# Substitutions in a nanobody designed against a RelE/ParE family toxin

The target is a type II toxin-antitoxin system RelE/ParE family toxin from Roseburia inulinivorans.

Target sequence: MFKIIFYEDKNGKCELQRYLIELKRKADNGNKNARINLNKIVAYIDMLEEMGTRIGEPITKHLYGEIWELRPQGNRILYAYYENDTFILLHHFKKKTRKTPKRELEKAVNNLQDYRERMEK

Starting nanobody (VHH), numbered sequentially: QVQLVESGGGLVQAEGSLRLSCLVSGDGLNSLYIGWYRQAPGKQREFVARIYINGSIKYADSVRGRFTISKDNSKKTLYLQMGSLQPEDTAVYYCRLLLPRSYWGQGTQVTVSS

This is the structural model for those sequences.
């Protein structure tokens, strides 16, 4: 239904991809917590691809401006809608507080702006 | 950098079987998911089957029970075993992965005659 893009920085690095690969390595070596996190992240991204923001809470939540949040277990993935039925996954962090810290939100906003500037030139 | 090469398509009679292969270069088998899509003449490309990074598998309703997706990491190959083929399965079949952007193969034609 929708397309999913992972944000890459100007050096071509994707923090979310690196995290998922590390989770898989740990899960394959018997780490139960890594397995749980990996499964939830995959399921929630799949739901976003199929349903977009119609999934609703508690799976996803609008935060501020263009920024939304996927909430797989103790993980948070900040994302935005980007034209033509596309979501861009901008930033990942682990939940430490009930509210999303301002610095994490600012990072997602900056990544979205960086993506737009590089794609619209 | 990432390349996907499909093979194994062809002409087959209804109720027949085919096995598609997709050779994946680099770290493509560690993508978020890798799978198969298809496009029939005059129709939009549609999902067929995929394997996620955590090993879970998803099938389109139209192929569940008839098609089996698998991968062999040592051969860097994704497979689609297609059984009980019907004329409605006629399409170009594409291999796809998401890592971190979407990559597509060139496609392989499957034609099922009645």
């Amino acid at each position: 239904m929708f397309k999913i893009i992972f944000y890459e920085d100007k050096n071509g690095k994707c923090e979310l991809q690196r995290y998922l690969i590390e989770l898989k390595r740990k899960a394959d070596n018997g780490n139960k917590n890594a397995r749980i996190n990996l499964n939830k992240i995959v399921a929630y991204i799949d739901m976003l691809e199929e349903m977009g923001t119609r999934i609703g809470e508690p799976i996803t939540k609008h935060l501020y401006g263009e920024i939304w949040e996927l909430r797989p277990q103790g993980n948070r993935i900040l994302y935005a809608y980007y034209e033509n039925d596309t979501f861009i996954l901008l930033h990942h962090f682990k939940k430490k507080t009930r509210k999303t810290p301002k610095r994490e939100l600012e990072k997602a906003v900056n990544n979205l702006q960086d993506y737009r500037e590089r794609m619209e030139k | 950098q990432v390349q996907l090469v499909e093979s194994g398509g062809g002409l087959v009679q209804a109720e027949g079987s085919l096995r598609l292969s997709c050779l994946v270069s680099g770290d493509g088998l560690n993508s978020l998911y890798i799978g198969w899509y298809r496009q029939a003449p005059g129709k939009q490309r549609e999902f067929v089957a995929r394997i996620y990074i955590n090993g879970s598998i998803k099938y389109a309703d139209s192929v569940r029970g008839r098609f089996t997706i698998s991968k062999d990491n040592s051969k860097k190959t994704l497979y689609l075993q297609m059984g009980s083929l019907q004329p409605e399965d006629t399409a170009v079949y594409y291999c796809r992965l998401l890592l971190p952007r979407s990559y597509w193969g060139q496609g392989t034609q499957v034609t099922v005659s009645s």

All structures here are computed rather than measured, so every effect on binding is a prediction.

## R96T

Binder Arg96, in CDR3, has no stable contact with the target. With R96T, predicted binding improves over the starting design, and the substitution is carried forward. Thr96 has no stable contact either, and binder Tyr33 loses its hydrogen bond to target Glu49. The contacts do not explain the gain.

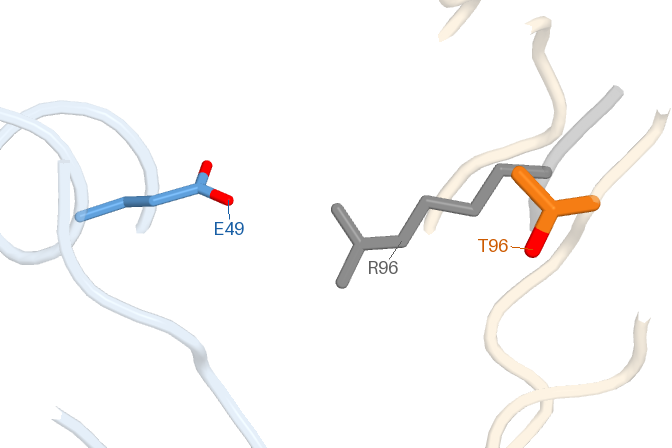
R96T near target Glu49, with the old side chain gray, the new one orange and target residues blue. The close-ups each come from a single predicted structure, whose polar contacts are dashed; the text counts only contacts that most of the models share.

## L99Y

Binder Leu99, in CDR3, rests against target Gln17. Relative to the best design so far, L99Y leaves the modelled association about the same, and Leu99 stays. Tyrosine meets the same glutamine, so its ring and hydroxyl appear to add little.

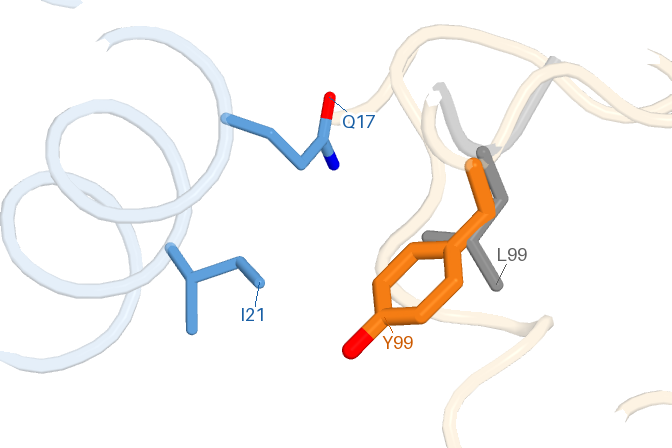
L99Y with target Gln17 and Ile21.

## N54R

Binder Asn54, in CDR2, lies against target Leu38 and Val42 and hydrogen-bonds to Asn39, all helical residues. Following N54R, the target is predicted to be bound far less well. The mutant has no reliable modelled placement, so its contacts cannot be read. A long, charged side chain may be unable to replace the compact amide.

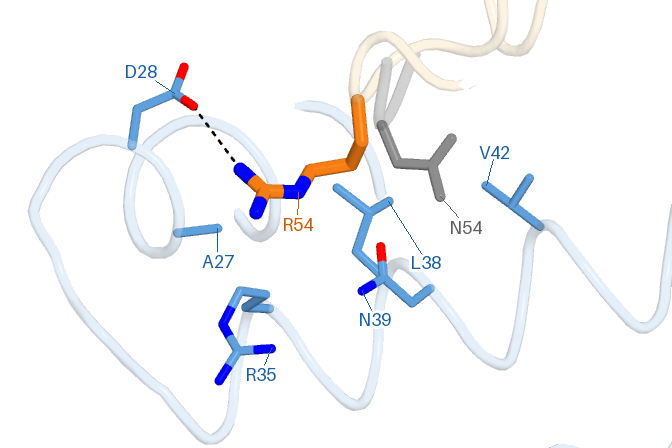
N54R with target residues including Arg35, Leu38, Asn39 and Val42.

## P100S

Binder Pro100, in CDR3, contacts target Phe6, Glu8 and Cys14. Predicted binding improves with P100S, which joins R96T in the best design so far. Ser100 forms a backbone-to-backbone hydrogen bond with Phe6, and both touches and hydrogen-bonds to Glu8. The bond from binder Tyr33 to target Glu49 also returns. Unlike proline, serine has a backbone NH, which probably helps the loop pair with the target strand carrying Phe6.

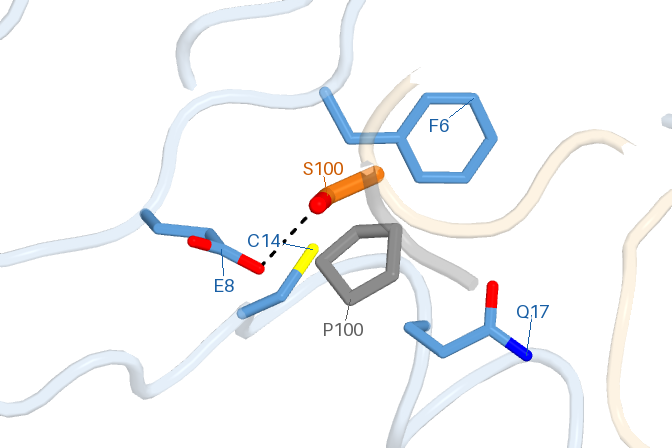
P100S with target Phe6, Glu8, Cys14 and Gln17.

## L32I

Binder Leu32, in CDR1, sits against target Phe6 and Ile45. L32I weakens the computed association relative to the best design so far. Ile32 keeps Phe6 but exchanges Ile45 for Leu16, Gln17 and Leu20. Nearby contacts rearrange, and binder Tyr33 loses its bond to target Glu49. Branching closer to the backbone may keep isoleucine from spanning Phe6 and Ile45.

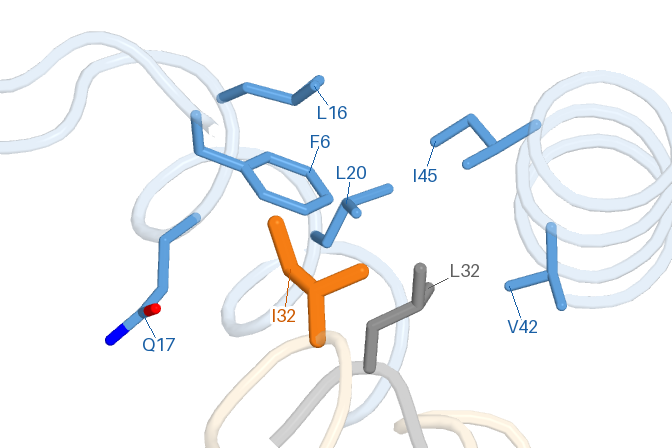
L32I with target Phe6, Leu16, Gln17, Leu20, Val42 and Ile45.

## Y52D

Binder Tyr52, in CDR2, lies against target Val42 and Asp46 and hydrogen-bonds to Asp46. After Y52D, the target is expected to be bound much more weakly. Asp52 puts a negative charge close to Asp46, the binder shifts, and its Asn54 loses target Leu38. Repulsion probably compounds the loss of the ring and its hydrogen bond.

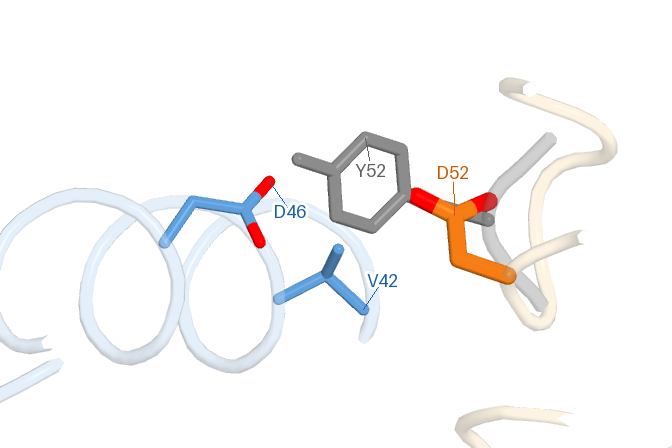
Y52D with target Val42 and Asp46.

## L98E

Binder Leu98, in CDR3, contacts Ile4 on a target strand. With L98E, predicted binding worsens. Glu98 lies against target Lys3 instead, without a salt bridge. Binder Leu99 gains a backbone hydrogen bond with target Phe6, while binder Tyr52 no longer rests against target Asp46. Giving up the nonpolar contact with Ile4 likely costs more than the new contacts return.

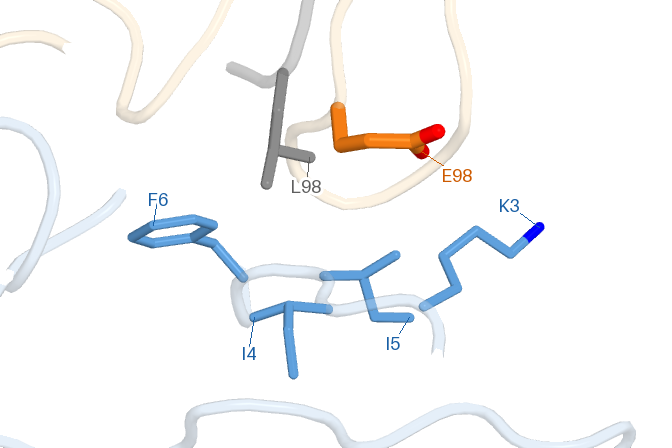
L98E with target Lys3, Ile4, Ile5 and Phe6.

## N54F

This mutant replaces binder Asn54, which contacts target Leu38, Val42 and Asn39. Relative to the best design so far, N54F greatly weakens the modelled association. Phe54 keeps Leu38 and reaches Leu20 and Lys24, but loses Val42 and the Asn39 hydrogen bond. Binder Ile53 also loses target Leu20, and binder Leu32 loses target Ile45. The ring appears to disturb its neighbours while supplying no polar partner for Asn39.

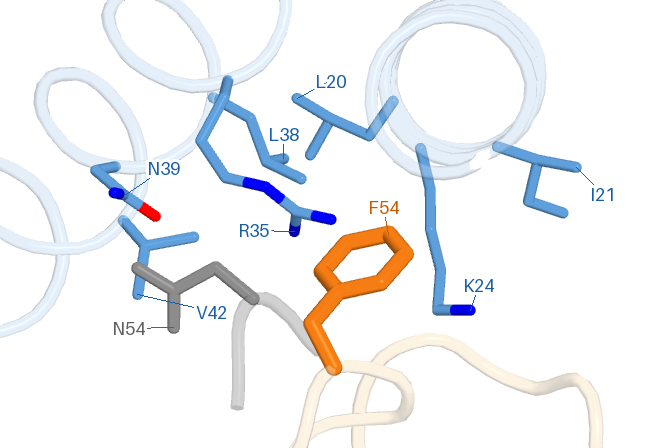
N54F with target residues including Leu20, Lys24, Leu38, Asn39 and Val42.

## N54D

Here the amide of binder Asn54, which hydrogen-bonds to target Asn39, becomes a carboxylate. Following N54D, the target is predicted to be bound far less well. Asp54 still touches Leu38 and Val42, but the hydrogen bond is gone. Because the shape is nearly unchanged, the likely causes are the missing amide donor and a charge placed against nonpolar residues.

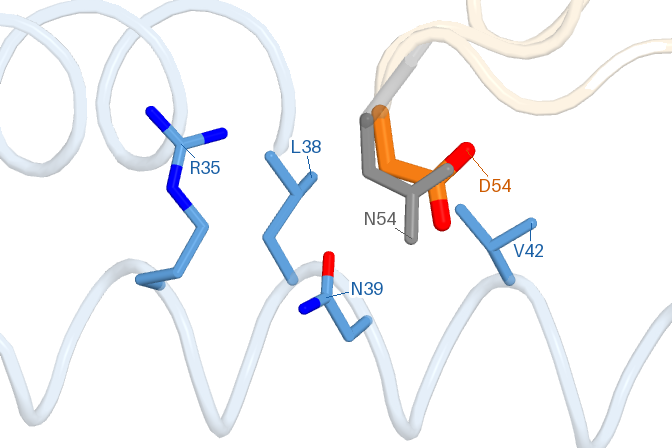
N54D with target Arg35, Leu38, Asn39 and Val42.

## I53V

Binder Ile53, in CDR2, rests against Leu20 and Lys24 on a target helix. Predicted binding worsens sharply with I53V. Val53 keeps only Lys24. Binder Asn30 loses target Ile21 and binder Leu98 loses target Ile4, although binder Leu99 gains target Phe6. Isoleucine's extra carbon seems necessary to reach Leu20 and may help seat the other loops.

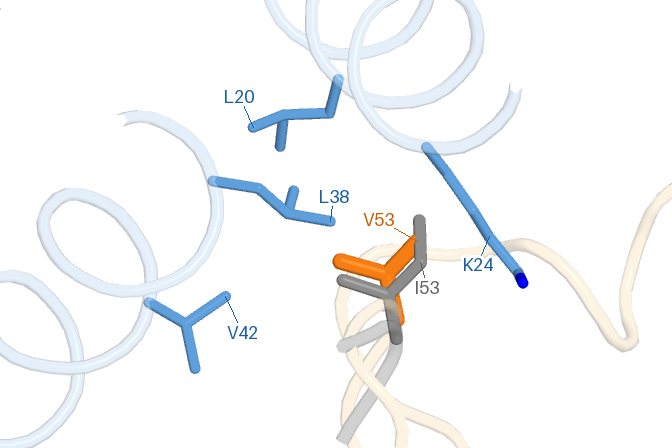
I53V with target Leu20, Lys24, Leu38 and Val42.

## N54L

Leucine, similar in shape but nonpolar, replaces binder Asn54 beside target Leu38, Asn39 and Val42. N54L greatly weakens the computed association, and the mutant cannot be placed on the target with confidence. Large predicted losses with arginine, phenylalanine, aspartate and leucine together suggest that this site needs both asparagine's size and its neutral, hydrogen-bonding amide.

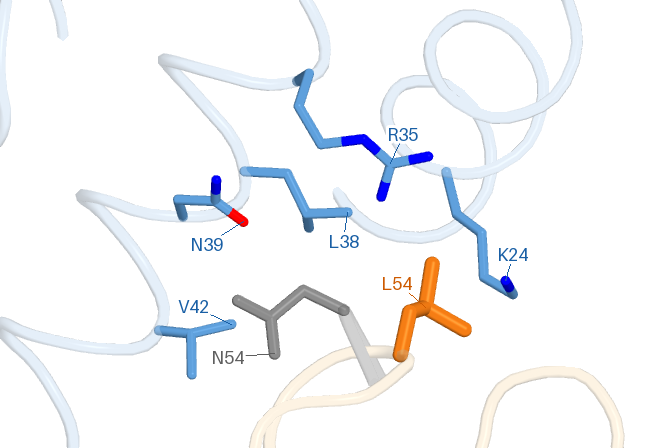
N54L laid onto the earlier design's pose, with target Lys24, Arg35, Leu38, Asn39 and Val42.

## L32R

This substitution puts a positive charge in place of binder Leu32, which contacts target Phe6 and Ile45. After L32R, the target is expected to be bound less well than by the best design so far. Arg32 only grazes target Gln17. The binder also loses the Tyr33 bond to target Glu49 and the Leu98 contact with target Ile4. The charged group probably avoids the hydrophobic patch, leaving it unfilled.

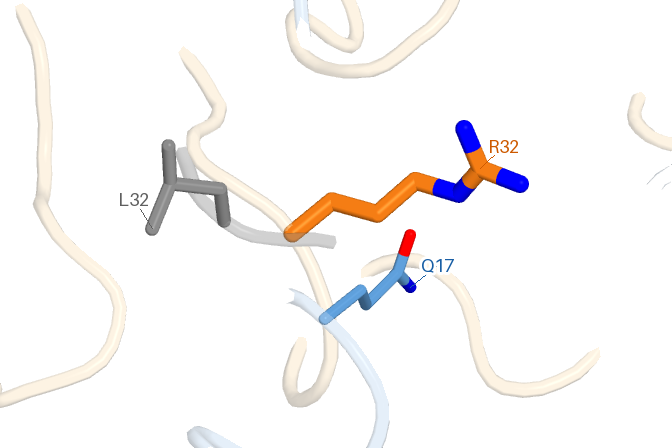
L32R with target Gln17, the old binder laid onto the new pose.

## Y52F

This mutant removes the hydroxyl of binder Tyr52, the residue that touches target Val42 and hydrogen-bonds to Asp46. With Y52F, predicted binding is far worse. Phe52 lies against Val42 and Ile45 and no longer engages Asp46, while binder Leu32 moves from target Ile45 toward Gln17 and Leu20. Both replacements at position 52 lose the Asp46 hydrogen bond, which suggests that it anchors CDR2.

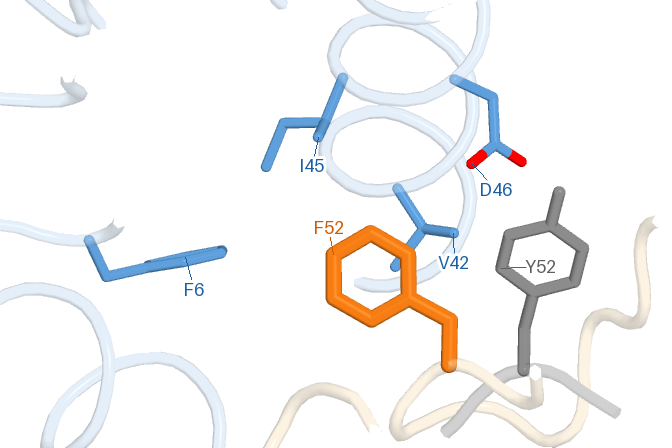
Y52F with target Phe6, Val42, Ile45 and Asp46.

## K58R

Binder Lys58, in CDR2, forms salt bridges with target Asp46 and Glu50. Relative to the best design so far, K58R scarcely alters the modelled association, and lysine is retained. Arg58 pairs with Asp46 alone. A positive charge beside this acidic stretch of helix may matter more than its exact pairing.

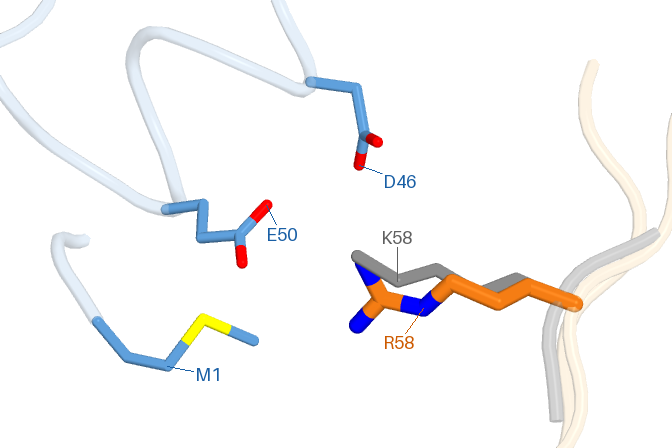
K58R with target Met1, Asp46 and Glu50.

## L98P

Proline replaces binder Leu98, the contact for target Ile4. Following L98P, the target is predicted to be bound less well. Pro98 makes a backbone hydrogen bond with target Phe6 but gives up Ile4. Binder Leu32 gains target Leu20 and Val42, while binder Tyr33, Tyr52 and Ser100 each lose an interaction. As with L98E, a new backbone bond apparently does not compensate for leaving Ile4.

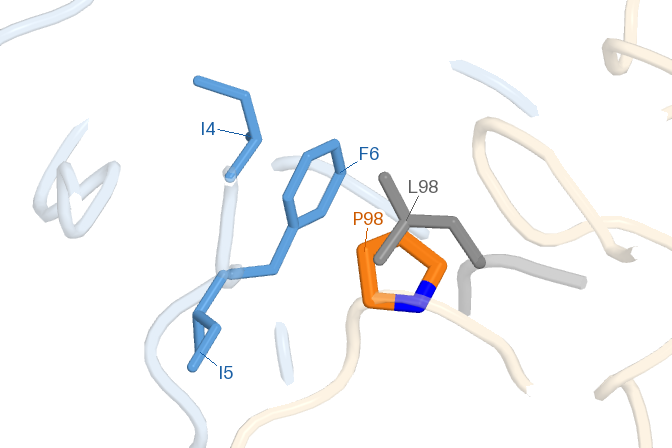
L98P with target Ile4, Ile5 and Phe6.

## S31H

Binder Ser31, in CDR1, has no persistent contact with the target. Predicted binding worsens greatly with S31H. His31 touches target Gln17, while binder Ser100 gains target Tyr115 and loses its hydrogen bond to Glu8. The larger side chain may push CDR3 out of position, although these changes only partly explain so large a loss.

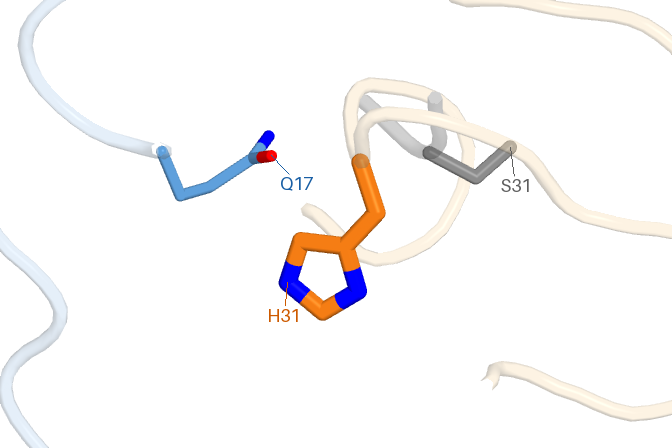
S31H with target Gln17.

## S100W

Binder Ser100 hydrogen-bonds to the backbone of target Phe6 and both touches and bonds to Glu8. S100W weakens the computed association relative to the best design so far. Trp100 keeps all these interactions, so the contacts do not account for the result. Its bulk may be a burden in the loop while gaining no further partner.

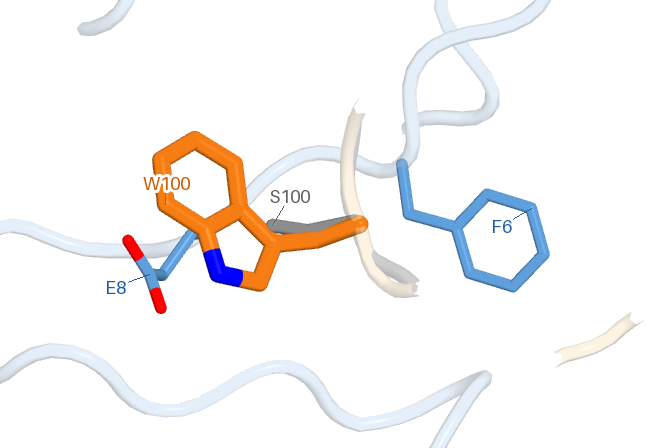
S100W with target Phe6 and Glu8.

## N30G

Binder Asn30, in CDR1, rests against target Ile21. After N30G, the target is expected to be bound about as well as before, and the substitution is not adopted. Gly30 only brushes Gln17 and Ile21, but binder Leu29 now contacts Ile21, which probably makes up for the missing side chain.

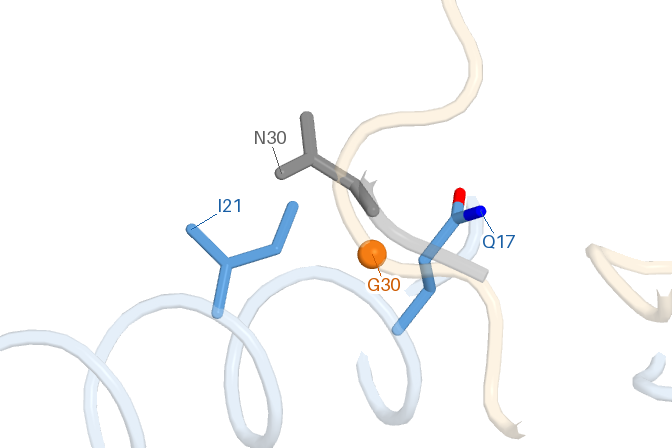
N30G with target Gln17 and Ile21.

## L32F

An aromatic ring replaces binder Leu32 against target Phe6 and Ile45. With L32F, predicted binding improves, and the substitution is kept. Phe32 holds both contacts and adds Leu20 and Val42, although binder Tyr33 loses its bond to target Glu49. Unlike isoleucine or arginine, phenylalanine appears to fill the hydrophobic patch between strand and helices without releasing Ile45.

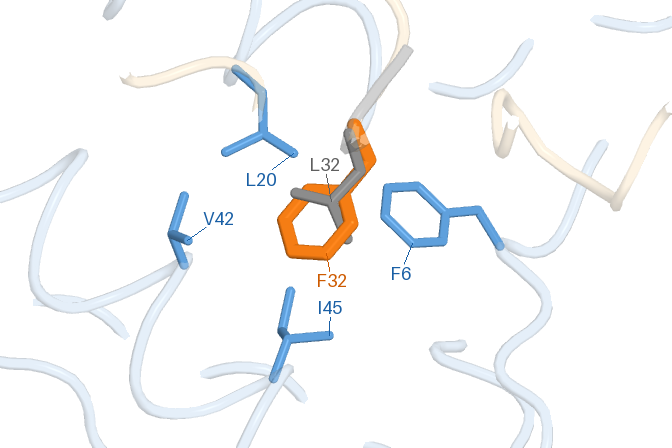
L32F with target Phe6, Leu20, Val42 and Ile45.

## The resulting design

The best design overall is L32F+R96T+P100S. It is predicted to bind far better than the starting nanobody, and its interface is modelled with confidence.

Final sequence: QVQLVESGGGLVQAEGSLRLSCLVSGDGLNSFYIGWYRQAPGKQREFVARIYINGSIKYADSVRGRFTISKDNSKKTLYLQMGSLQPEDTAVYYCTLLLSRSYWGQGTQVTVSS

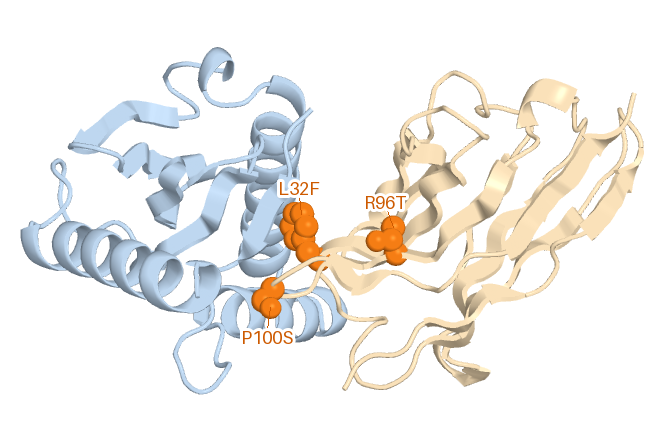
The whole final complex, with the target pale blue, the binder pale orange and the side chains of L32F+R96T+P100S as orange spheres.

## What the predictions favor against this target

The predictions favor a large hydrophobic side chain at binder position 32, with phenylalanine covering target Phe6, Leu20, Val42 and Ile45. Isoleucine and arginine fare worse there.

CDR2 tolerates little change along the target helices. Position 52 favors tyrosine, with its hydrogen bond to target Asp46. Position 53 favors isoleucine, long enough to reach target Leu20. Position 54 favors asparagine, bonded to target Asn39. Lysine or arginine serves at position 58 beside target Asp46, and binder Arg50, never varied, keeps its salt bridge with target Glu49.

In CDR3, the predictions favor leucine at position 98 against target Ile4, and serine at position 100, where it bonds to the target's Phe6 backbone and Glu8. Threonine is preferred to arginine at position 96 for reasons the contacts do not reveal. Positions 30 and 99 each tolerate the substitution tried, and the Tyr33 bond to target Glu49 appears dispensable.

Changes to avoid are a negative charge beside target Asp46, charges against the hydrophobic residues, added bulk at binder positions 31 and 100, and even conservative substitutions at positions 52 to 54.